# Shaping a minibinder interface on carbamoyl phosphate synthase

The target is the MGS-like domain of the carbamoyl phosphate synthase large chain from Myxococcus xanthus.

Target sequence: VKLPKSGKVFISVKDDDKPAVVDLARRLRSMGFSLVVTSGTHTYLATKGIEAQVVQKVTEGRPNIVDKIVDGEIVLVINTTFGKQEIADSFSIRRESLMHSVPYYTTVQAARMAVGALESLKCTELEVKPLQEYLGINAAP

Starting minibinder: SNEKVDEIVEEFLEGGYYEDNKEVIYYIEKIMKELGLDPDDDEDYEYVYNYLYEEAAEYLRRKRQ

This is the structural model for those sequences.
């Protein structure tokens, strides 16, 4: 799966990961991505002054995050949520991300690597680079 | 894992049950019961969830091809 150059990034993280995701959210926004988040993540990011759009969980009704993935609105997913209630939502989000070739990251460590790769791509775009780099971006499973 | 778990996973995949969140939960717990795992153990639950997801992902990739 190719890494995106712009668009909307979905972020839903467990409480323990919320402080770490602040840095990632700021970096994504500085690159021009907009953020789509669940309400708990939105509340936390708002305390840090980070702008994001709220989206419904699958269990909360429609339109929800799965609808946005199916509609092609979401270009990358960071979802570290855990627990029986959260697992059912994450299965459908993850399945639809796969079917729509949307990169999906389940840990803060993987998300950090992905954001770093996006920054590298952005930096390289501002420079002349070999055409072959456009063809070589690997896919997430 | 054992032949019974393999049968449960095959049923899950061929029946398309990965499309229904209630069925996903049911199959996770069914596999956990077969393995003698406690469904209230979050680490074991997450392990079986991830196992089942990877099986579904591989199955779906094969169907696309």
């Amino acid at each position: 799966v190719k890494l995106p150059k712009s668009g909307k990034v979905f972020i839903s993280v467990k409480d323990d990961d919320k402080p770490a995701v602040v840095d990632l959210a700021r970096r994504l926004r500085s690159m021009g991505f907009s953020l789509v988040v669940t309400s708990g993540t939105h509340t936390y990011l708002a305390t840090k002054g980070i702008e994001a759009q709220v989206v419904q969980k699958v269990t909360e009704g429609r339109p929800n995050i799965v609808d946005k993935i199916v509609d092609g609105e979401i270009v990358l997913v960071i979802n570290t949520t855990f627990g029986k209630q959260e697992i059912a939502d994450s299965f459908s989000i993850r399945r639809e991300s796969l079917m729509h070739s949307v990169p999906y990251y389940t840990t803060v460590q993987a998300a950090r690597m992905a954001v770093g790769a996006l920054e590298s791509l952005k930096c390289t775009e501002l420079e002349v680079k070999p055409l072959q780099e456009y063809l070589g971006i690997n896919a997430a499973p | 894992s054992n032949e019974k778990v393999d049968e449960i996973v095959e049923e899950f995949l061929e029946g398309g049950y990965y499309e229904d969140n209630k069925e996903v939960i049911y199959y996770i717990e069914k596999i956990m019961k077969e393995l003698g795992l406690d469904p209230d153990d979050d680490e074991d639950y997450e392990y079986v969830y991830n196992y089942l997801y990877e099986e579904a992902a591989e199955y779906l990739r094969r169907k696309r091809q």

Every structure here is a prediction, and every verdict on binding is drawn from those predictions without any measurement.

## Around target Phe91

What happens when p.Tyr53Phe removes a hydroxyl from the binder's third helix?

Result: The change is computed to be neutral, so the starting design remains the current lead. The ring stays against target Phe91 and Arg94 and now meets Arg95. The lost hydrogen bond to the Arg94 backbone appears dispensable.

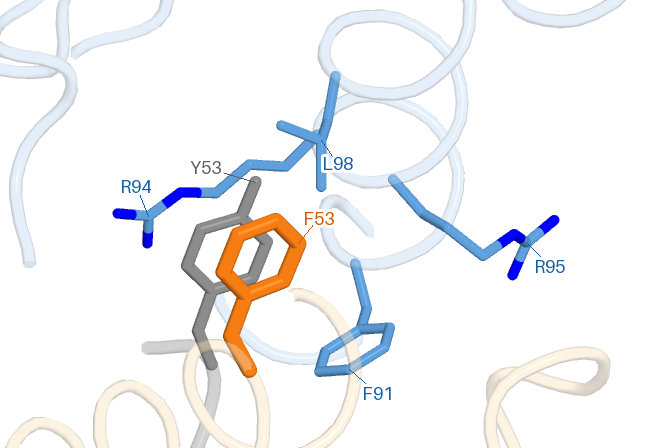
p.Tyr53Phe, with the old side chain gray, the new one orange, and target Phe91, Arg94, Arg95 and Leu98 blue. Only one of the repeated predictions is pictured each time, with dashes for its possible hydrogen bonds; the text counts only contacts that most of the models share.

How does p.Leu52Tyr fare next door?

Result: It is computed to be strongly unfavorable. Binder Leu52 only grazes target Phe91, yet the mutant cannot be placed reliably on the target. Perhaps the larger ring lacks room.

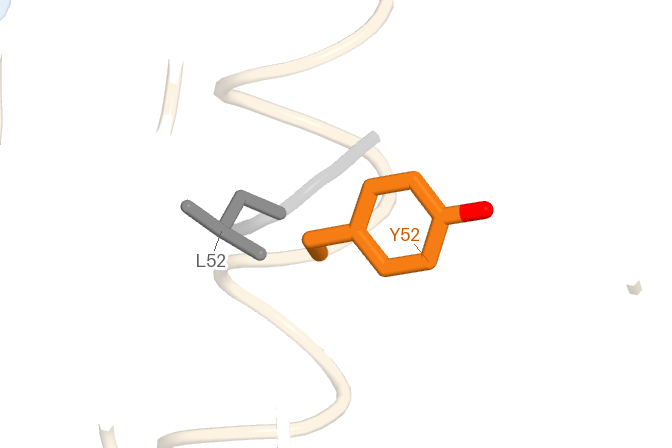
p.Leu52Tyr, with no target residue near enough to draw.

What does p.Asn21Glu do in the second helix?

Result: Computed to be strongly favorable, this mutant becomes the current lead. The longer side chain trades target Ala88 for Phe91. Binder Tyr18 gives up its backbone hydrogen bond to target Arg95 and settles against Leu98 and Met99, while binder Glu19 also reaches Met99. Binder Tyr49 leaves target Phe91. The benefit may come from this wider rearrangement over nonpolar surface.

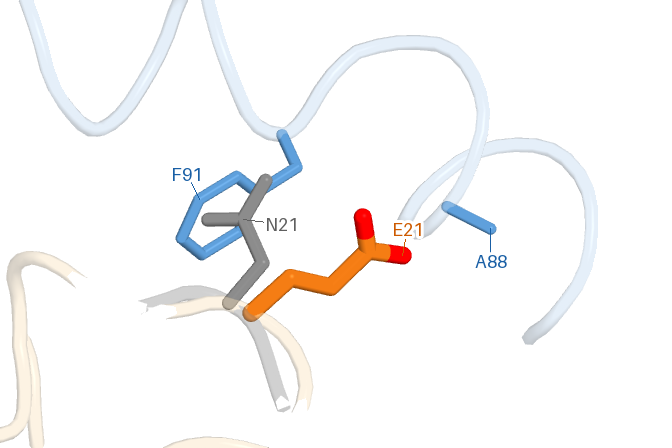
p.Asn21Glu beside target Ala88 and Phe91, with the old binder overlaid on the new pose.

## The third helix and its neighbors

What follows from p.Tyr53Met + p.Ala57Ile + p.Arg64Trp, all in the third helix?

Result: The combination is computed to be strongly unfavorable. No dependable binding arrangement emerges. In the lead, Tyr53 lies against target Arg94 and Leu98, Ala57 skims Leu98, and Arg64 hydrogen-bonds to target Ser101 and the Met99 backbone. Any of the changes could be responsible.

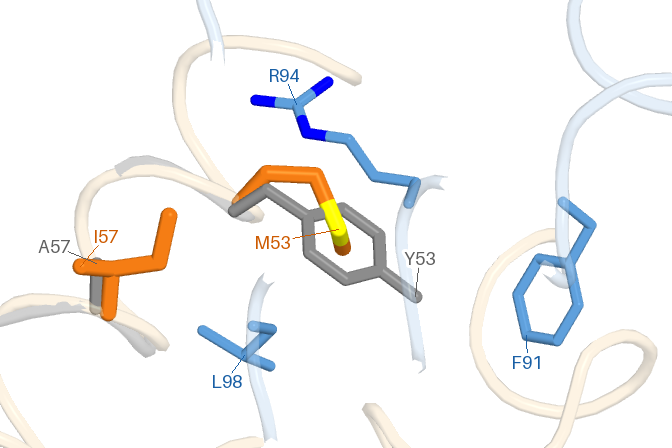
p.Tyr53Met + p.Ala57Ile overlaid on the lead's pose, near target Phe91, Arg94 and Leu98.

What if p.Tyr49Gln exchanges a ring in this helix for an amide?

Result: This is computed to be unfavorable. The side chain keeps target Ile87 but trades Arg94 for Phe82. Binder Asp42, Glu46 and Asn50 lose their packing against target Phe82, Ile87 and Thr106, respectively, suggesting that the tyrosine helps seat the helix.

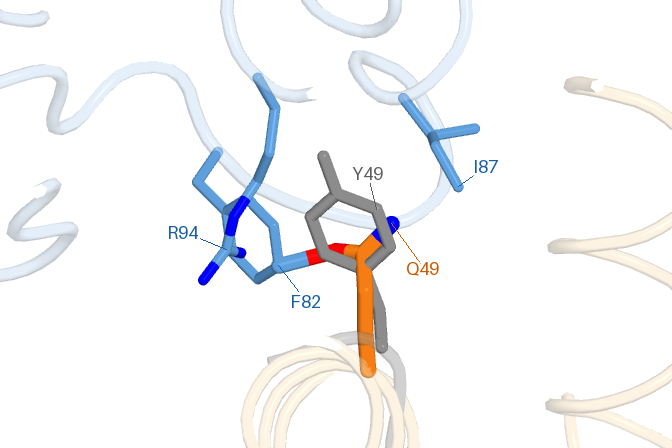
p.Tyr49Gln with target Phe82, Ile87 and Arg94.

How does redistributing charge through p.Glu19Gln + p.Tyr27Glu + p.Glu46Gln play out?

Result: The mutant is computed to be highly unfavorable. Binder Gln19, in a loop, exchanges contact with target Met99 for a backbone hydrogen bond to Arg95, and binder Tyr18 loses target Leu98. Binder Gln46 gains a hydrogen bond to the target's Gly83 backbone, and binder Glu29 a salt bridge to target Lys84. Position 27, in the second helix, makes no lasting target contact either way. New polar bonds do not guarantee a better prediction.

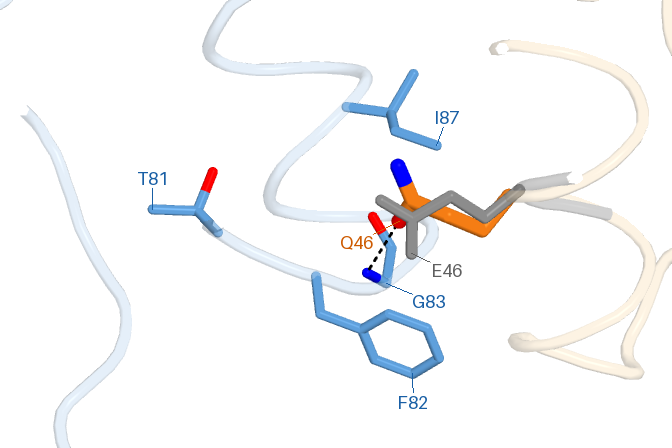
p.Glu46Gln with target Thr81, Phe82, Gly83 and Ile87.

What about p.Asp42Glu + p.Tyr49Phe + p.Arg64Leu, spanning the third helix?

Result: Together they are computed to be strongly unfavorable. Binder Asp42 rests on target Phe82 and Gly83, whereas Glu42 merely brushes Gly83 and Lys84. Binder Phe49 keeps target Arg94 but moves from Ile87 to Ser90 and Phe91. Leucine cannot supply arginine's side-chain hydrogen bonds, and binder Tyr18 and Glu19 release target Met99. Both ends of the interface seem to loosen.

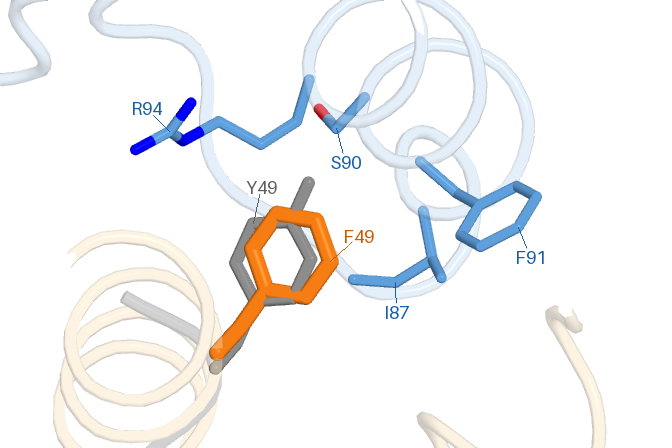
p.Tyr49Phe with target Ile87, Ser90, Phe91 and Arg94.

Where does p.Val24Leu + p.Pro39Gln + p.Tyr49Lys take the design?

Result: This set is computed to be very unfavorable. Its placement on the target is uncertain. In the lead, second-helix Val24 touches target Phe91, and loop residue Pro39 hydrogen-bonds through its backbone to target Lys84. Binder Lys49 might repel target Arg94, though that change is not isolated.

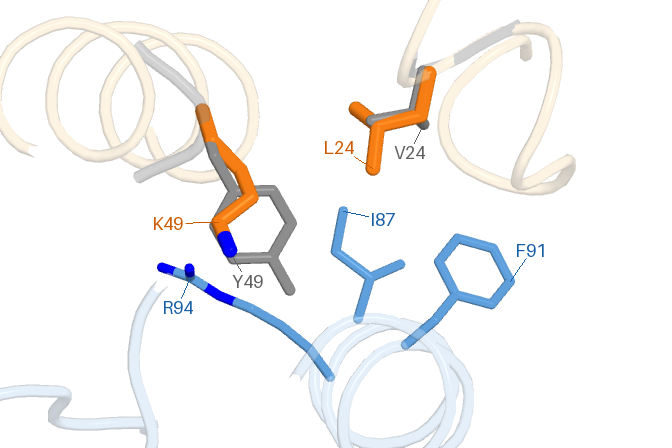
p.Val24Leu + p.Tyr49Lys with target Ile87, Phe91 and Arg94.

And what of p.Asp20Met + p.Asp42Glu + p.Tyr49Val?

Result: The trio is computed to be strongly unfavorable. Binder loop position 20 still only grazes target Phe91, while Glu42 has no stable partner. The short Val49 keeps target Ile87 and reaches Phe82 instead of Arg94. Binder Glu46 leaves Ile87 and hydrogen-bonds to target Thr106.

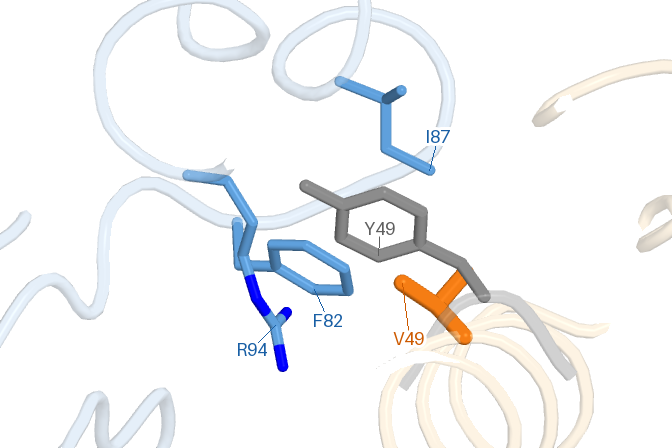
p.Tyr49Val with target Phe82, Ile87 and Arg94.

## Toward target Leu98, Met99 and Thr106

How does the binder respond to p.Glu19Leu + p.Asn50Asp + p.Ala57Val?

Result: The effect is computed to be highly unfavorable. No trustworthy complex is predicted. The lead's Asn50, in the third helix, hydrogen-bonds to target Arg94 and Thr106, and aspartate lacks its amide donor. That might matter, but so might the changes facing target Met99 and Leu98.

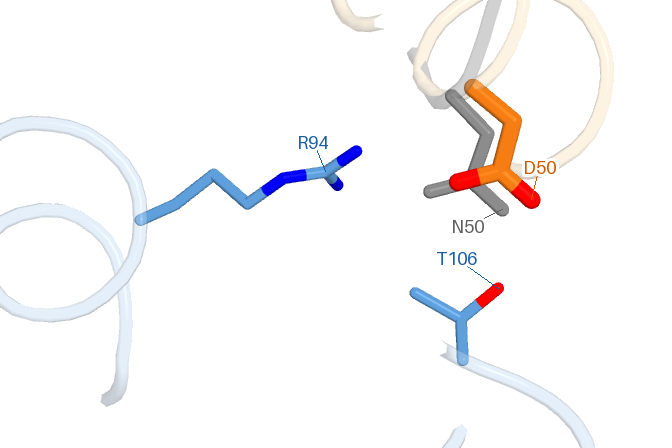
p.Asn50Asp overlaid on the lead's pose, near target Arg94 and Thr106.

What comes of p.Tyr18Gln + p.Asp20Leu + p.Ala56Gly?

Result: These changes are computed to be strongly unfavorable. The binding position is left unresolved. The mutant removes the loop ring covering target Leu98 and Met99, along with a third-helix methyl group against Leu98. Lost nonpolar contact is a plausible cause, as is glycine's tendency to destabilize helices.

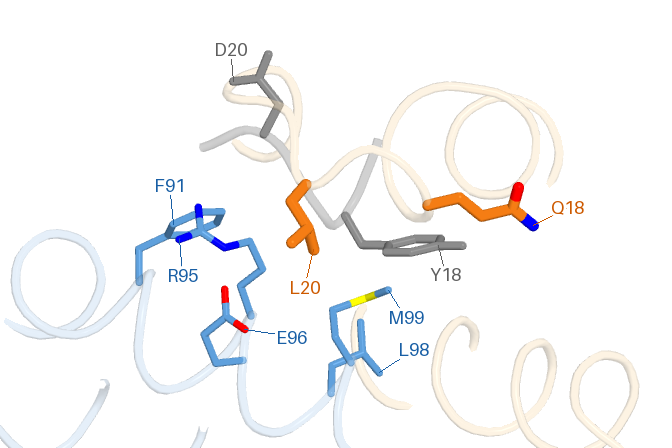
p.Tyr18Gln + p.Asp20Leu overlaid on the lead's pose, near target Phe91, Arg95, Leu98 and Met99.

What does p.Glu19Gln do by itself?

Result: Alone it is computed to be neutral, and it is not kept. Glutamine preserves the contact with target Met99, although binder Asn50 loses its hydrogen bond to target Thr106. The loop apparently does not need this negative charge.

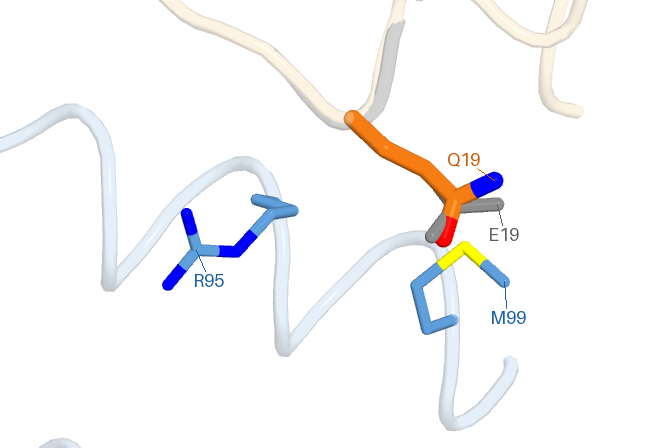
p.Glu19Gln with target Arg95 and Met99.

How about p.Glu19Asp + p.Asp20Met + p.Arg64Asn?

Result: The mutant is computed to be very unfavorable. Binder Asp19 falls away from target Met99, and Asn64 only brushes it, possibly because both are shorter. Binder Met20 stays marginal at target Phe91. Contacts appear elsewhere with target Phe82, Ile87 and Ala88, but binder Asp42, Glu46 and Asn50 each lose packing.

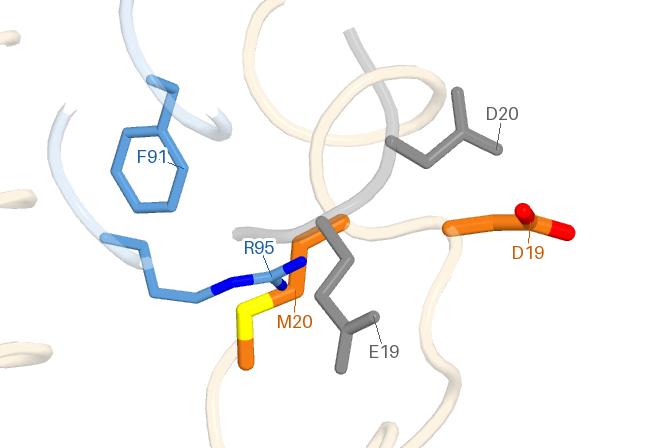
p.Glu19Asp + p.Asp20Met near target Phe91 and Arg95, with the old binder overlaid on the new pose.

## Beside the target's Phe82 loop

What happens when p.Glu46Met puts a nonpolar side chain early in the third helix?

Result: It is computed to be strongly unfavorable. Methionine keeps target Phe82 and Ile87 and adds Gly83, so local contacts do not explain the outcome. Farther away, binder Phe12 and Tyr18 return to target Phe91, Tyr18 regains its bond to target Arg95, and the binder loop abandons Leu98 and Met99. This drift toward the starting arrangement may be the cost.

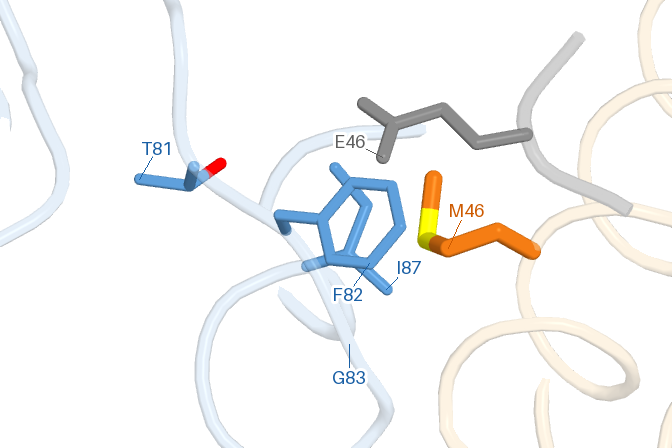
p.Glu46Met with target Thr81, Phe82, Gly83 and Ile87.

What is the effect of p.Asp40Ala + p.Asp42Val + p.Tyr53Leu?

Result: Jointly they are computed to be highly unfavorable. The prediction settles on no reliable placement. The binder loses the loop charge that pairs with target Lys84, the aspartate beside Phe82 and Gly83, and the ring against Arg94 and Leu98. Their contributions cannot be separated.

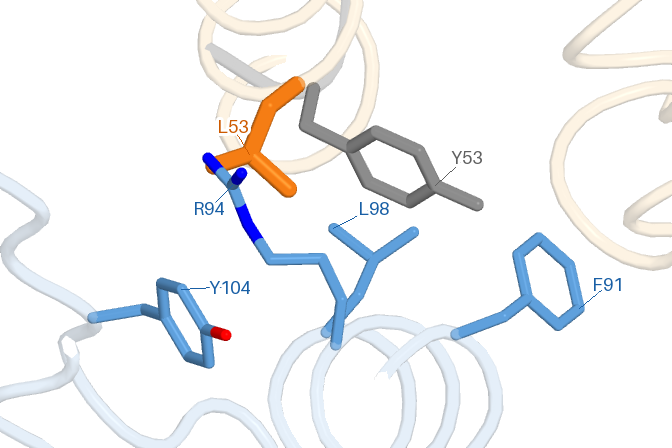
p.Tyr53Leu overlaid on the lead's pose, near target Phe91, Arg94, Leu98 and Tyr104.

What is the effect of p.Leu37Tyr + p.Glu46Gln + p.Tyr53Phe?

Result: The combination is computed to be favorable, and all three changes enter the current lead. Binder Gln46 keeps target Phe82 and Ile87 and hydrogen-bonds to the Gly83 backbone, a role suited to an amide. Binder Phe53 adds target Phe91 to Arg94 and Leu98. Loop position 37 has no persistent target contact before or after. The gain comes despite losing the salt bridge from binder Asp40 to target Lys84 and the hydrogen bond from binder Asn50 to target Thr106. No single change can take the credit.

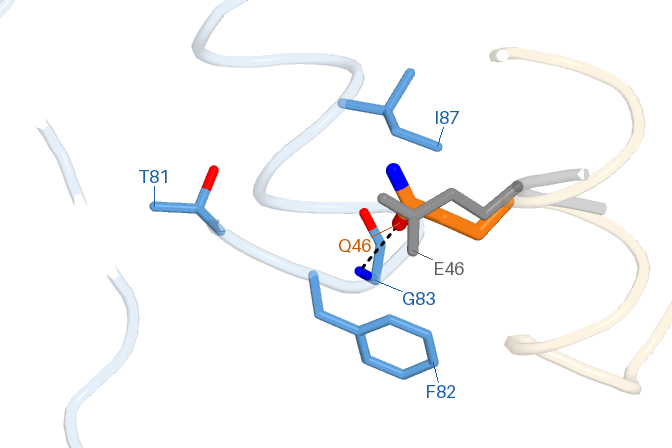
p.Glu46Gln beside target Thr81, Phe82, Gly83 and Ile87.

## Along the target helix, Ile87 to Met99

How does p.Tyr49Trp + p.Asn50Glu + p.Arg64Ser compare with this lead?

Result: It is computed to be unfavorable. Binder Trp49 retains target Ile87 and Arg94, and Asp42 gains target Gly83. However, binder Glu50 hydrogen-bonds to target Thr106 instead of Arg94, and Ser64 no longer reaches target Met99 or Ser101. These polar losses may account for the decline.

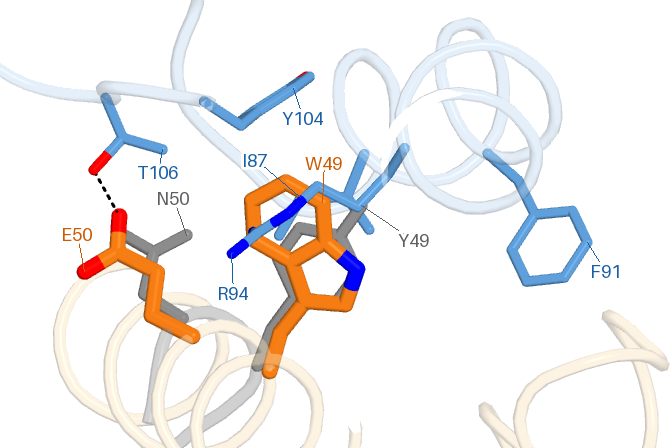
p.Tyr49Trp + p.Asn50Glu with target Ile87, Phe91, Arg94, Tyr104 and Thr106.

What follows from p.Tyr18Phe + p.Ala57Arg + p.Arg64Ser?

Result: This mutant is computed to be strongly unfavorable. It has no well-defined position on the target. All three sites face the stretch from target Leu98 to Ser101, so the missing hydroxyl, the added bulk and charge, or the shortened reach could each contribute.

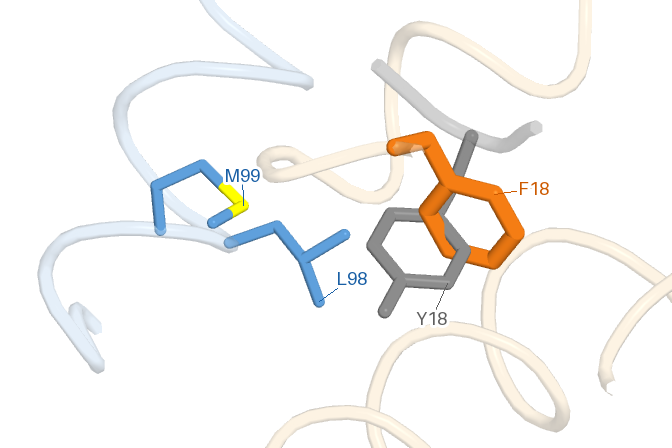
p.Tyr18Phe overlaid on the lead's pose, near target Leu98 and Met99.

What if p.Glu21Trp places a large ring on the second helix?

Result: The change is computed to be neutral, and the lead keeps Glu21. Tryptophan retains target Phe91 and adds Ile87 and Ala88 without evident benefit. Reaching Phe91 may matter more here than charge does.

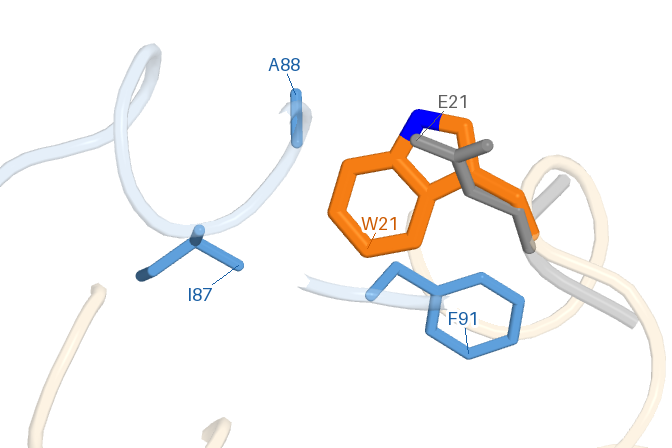
p.Glu21Trp with target Ile87, Ala88 and Phe91.

## The whole interface

The best design of the series carries p.Asn21Glu + p.Leu37Tyr + p.Glu46Gln + p.Tyr53Phe. It is computed to be strongly favorable relative to the start, with a confidently predicted interface.

Final sequence: SNEKVDEIVEEFLEGGYYEDEKEVIYYIEKIMKELGYDPDDDEDYQYVYNYLFEEAAEYLRRKRQ

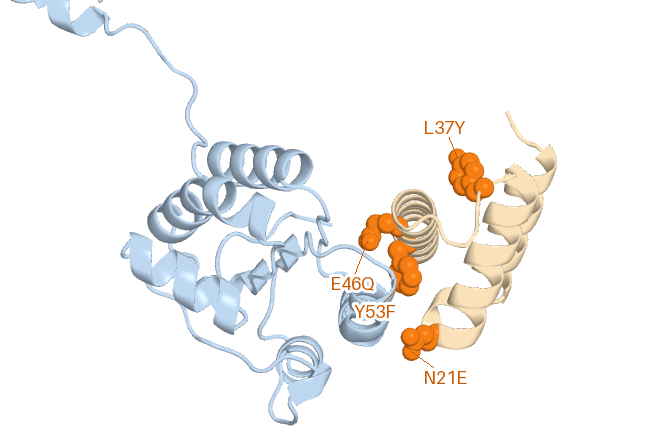
The final complex, with the target pale blue, the binder pale orange and side chains that differ from the start as orange spheres.

The predictions favor a binder that covers the target's nonpolar stretch of Phe82, Ile87, Phe91, Leu98 and Met99, with hydrogen bonds at either end. In the middle, they favor binder Tyr49 against target Ile87 and Arg94, an aromatic ring at position 53, and a side chain at 21 that reaches target Phe91, whether glutamate or tryptophan. At one end, binder Gln46 bonds to the target's Gly83 backbone. At the other, binder Tyr18 covers Leu98 and Met99, with glutamate or glutamine at 19 alongside. The hydrogen bonds of binder Asn50 and Arg64 also look worth keeping, though those positions change only in combinations.

The predictions disfavor tyrosine at binder position 52, methionine at 46 and glutamine at 49. Less directly, they argue against removing the ring at 53 or drawing the Tyr18 loop away from target Leu98 and Met99, even in exchange for new contacts elsewhere.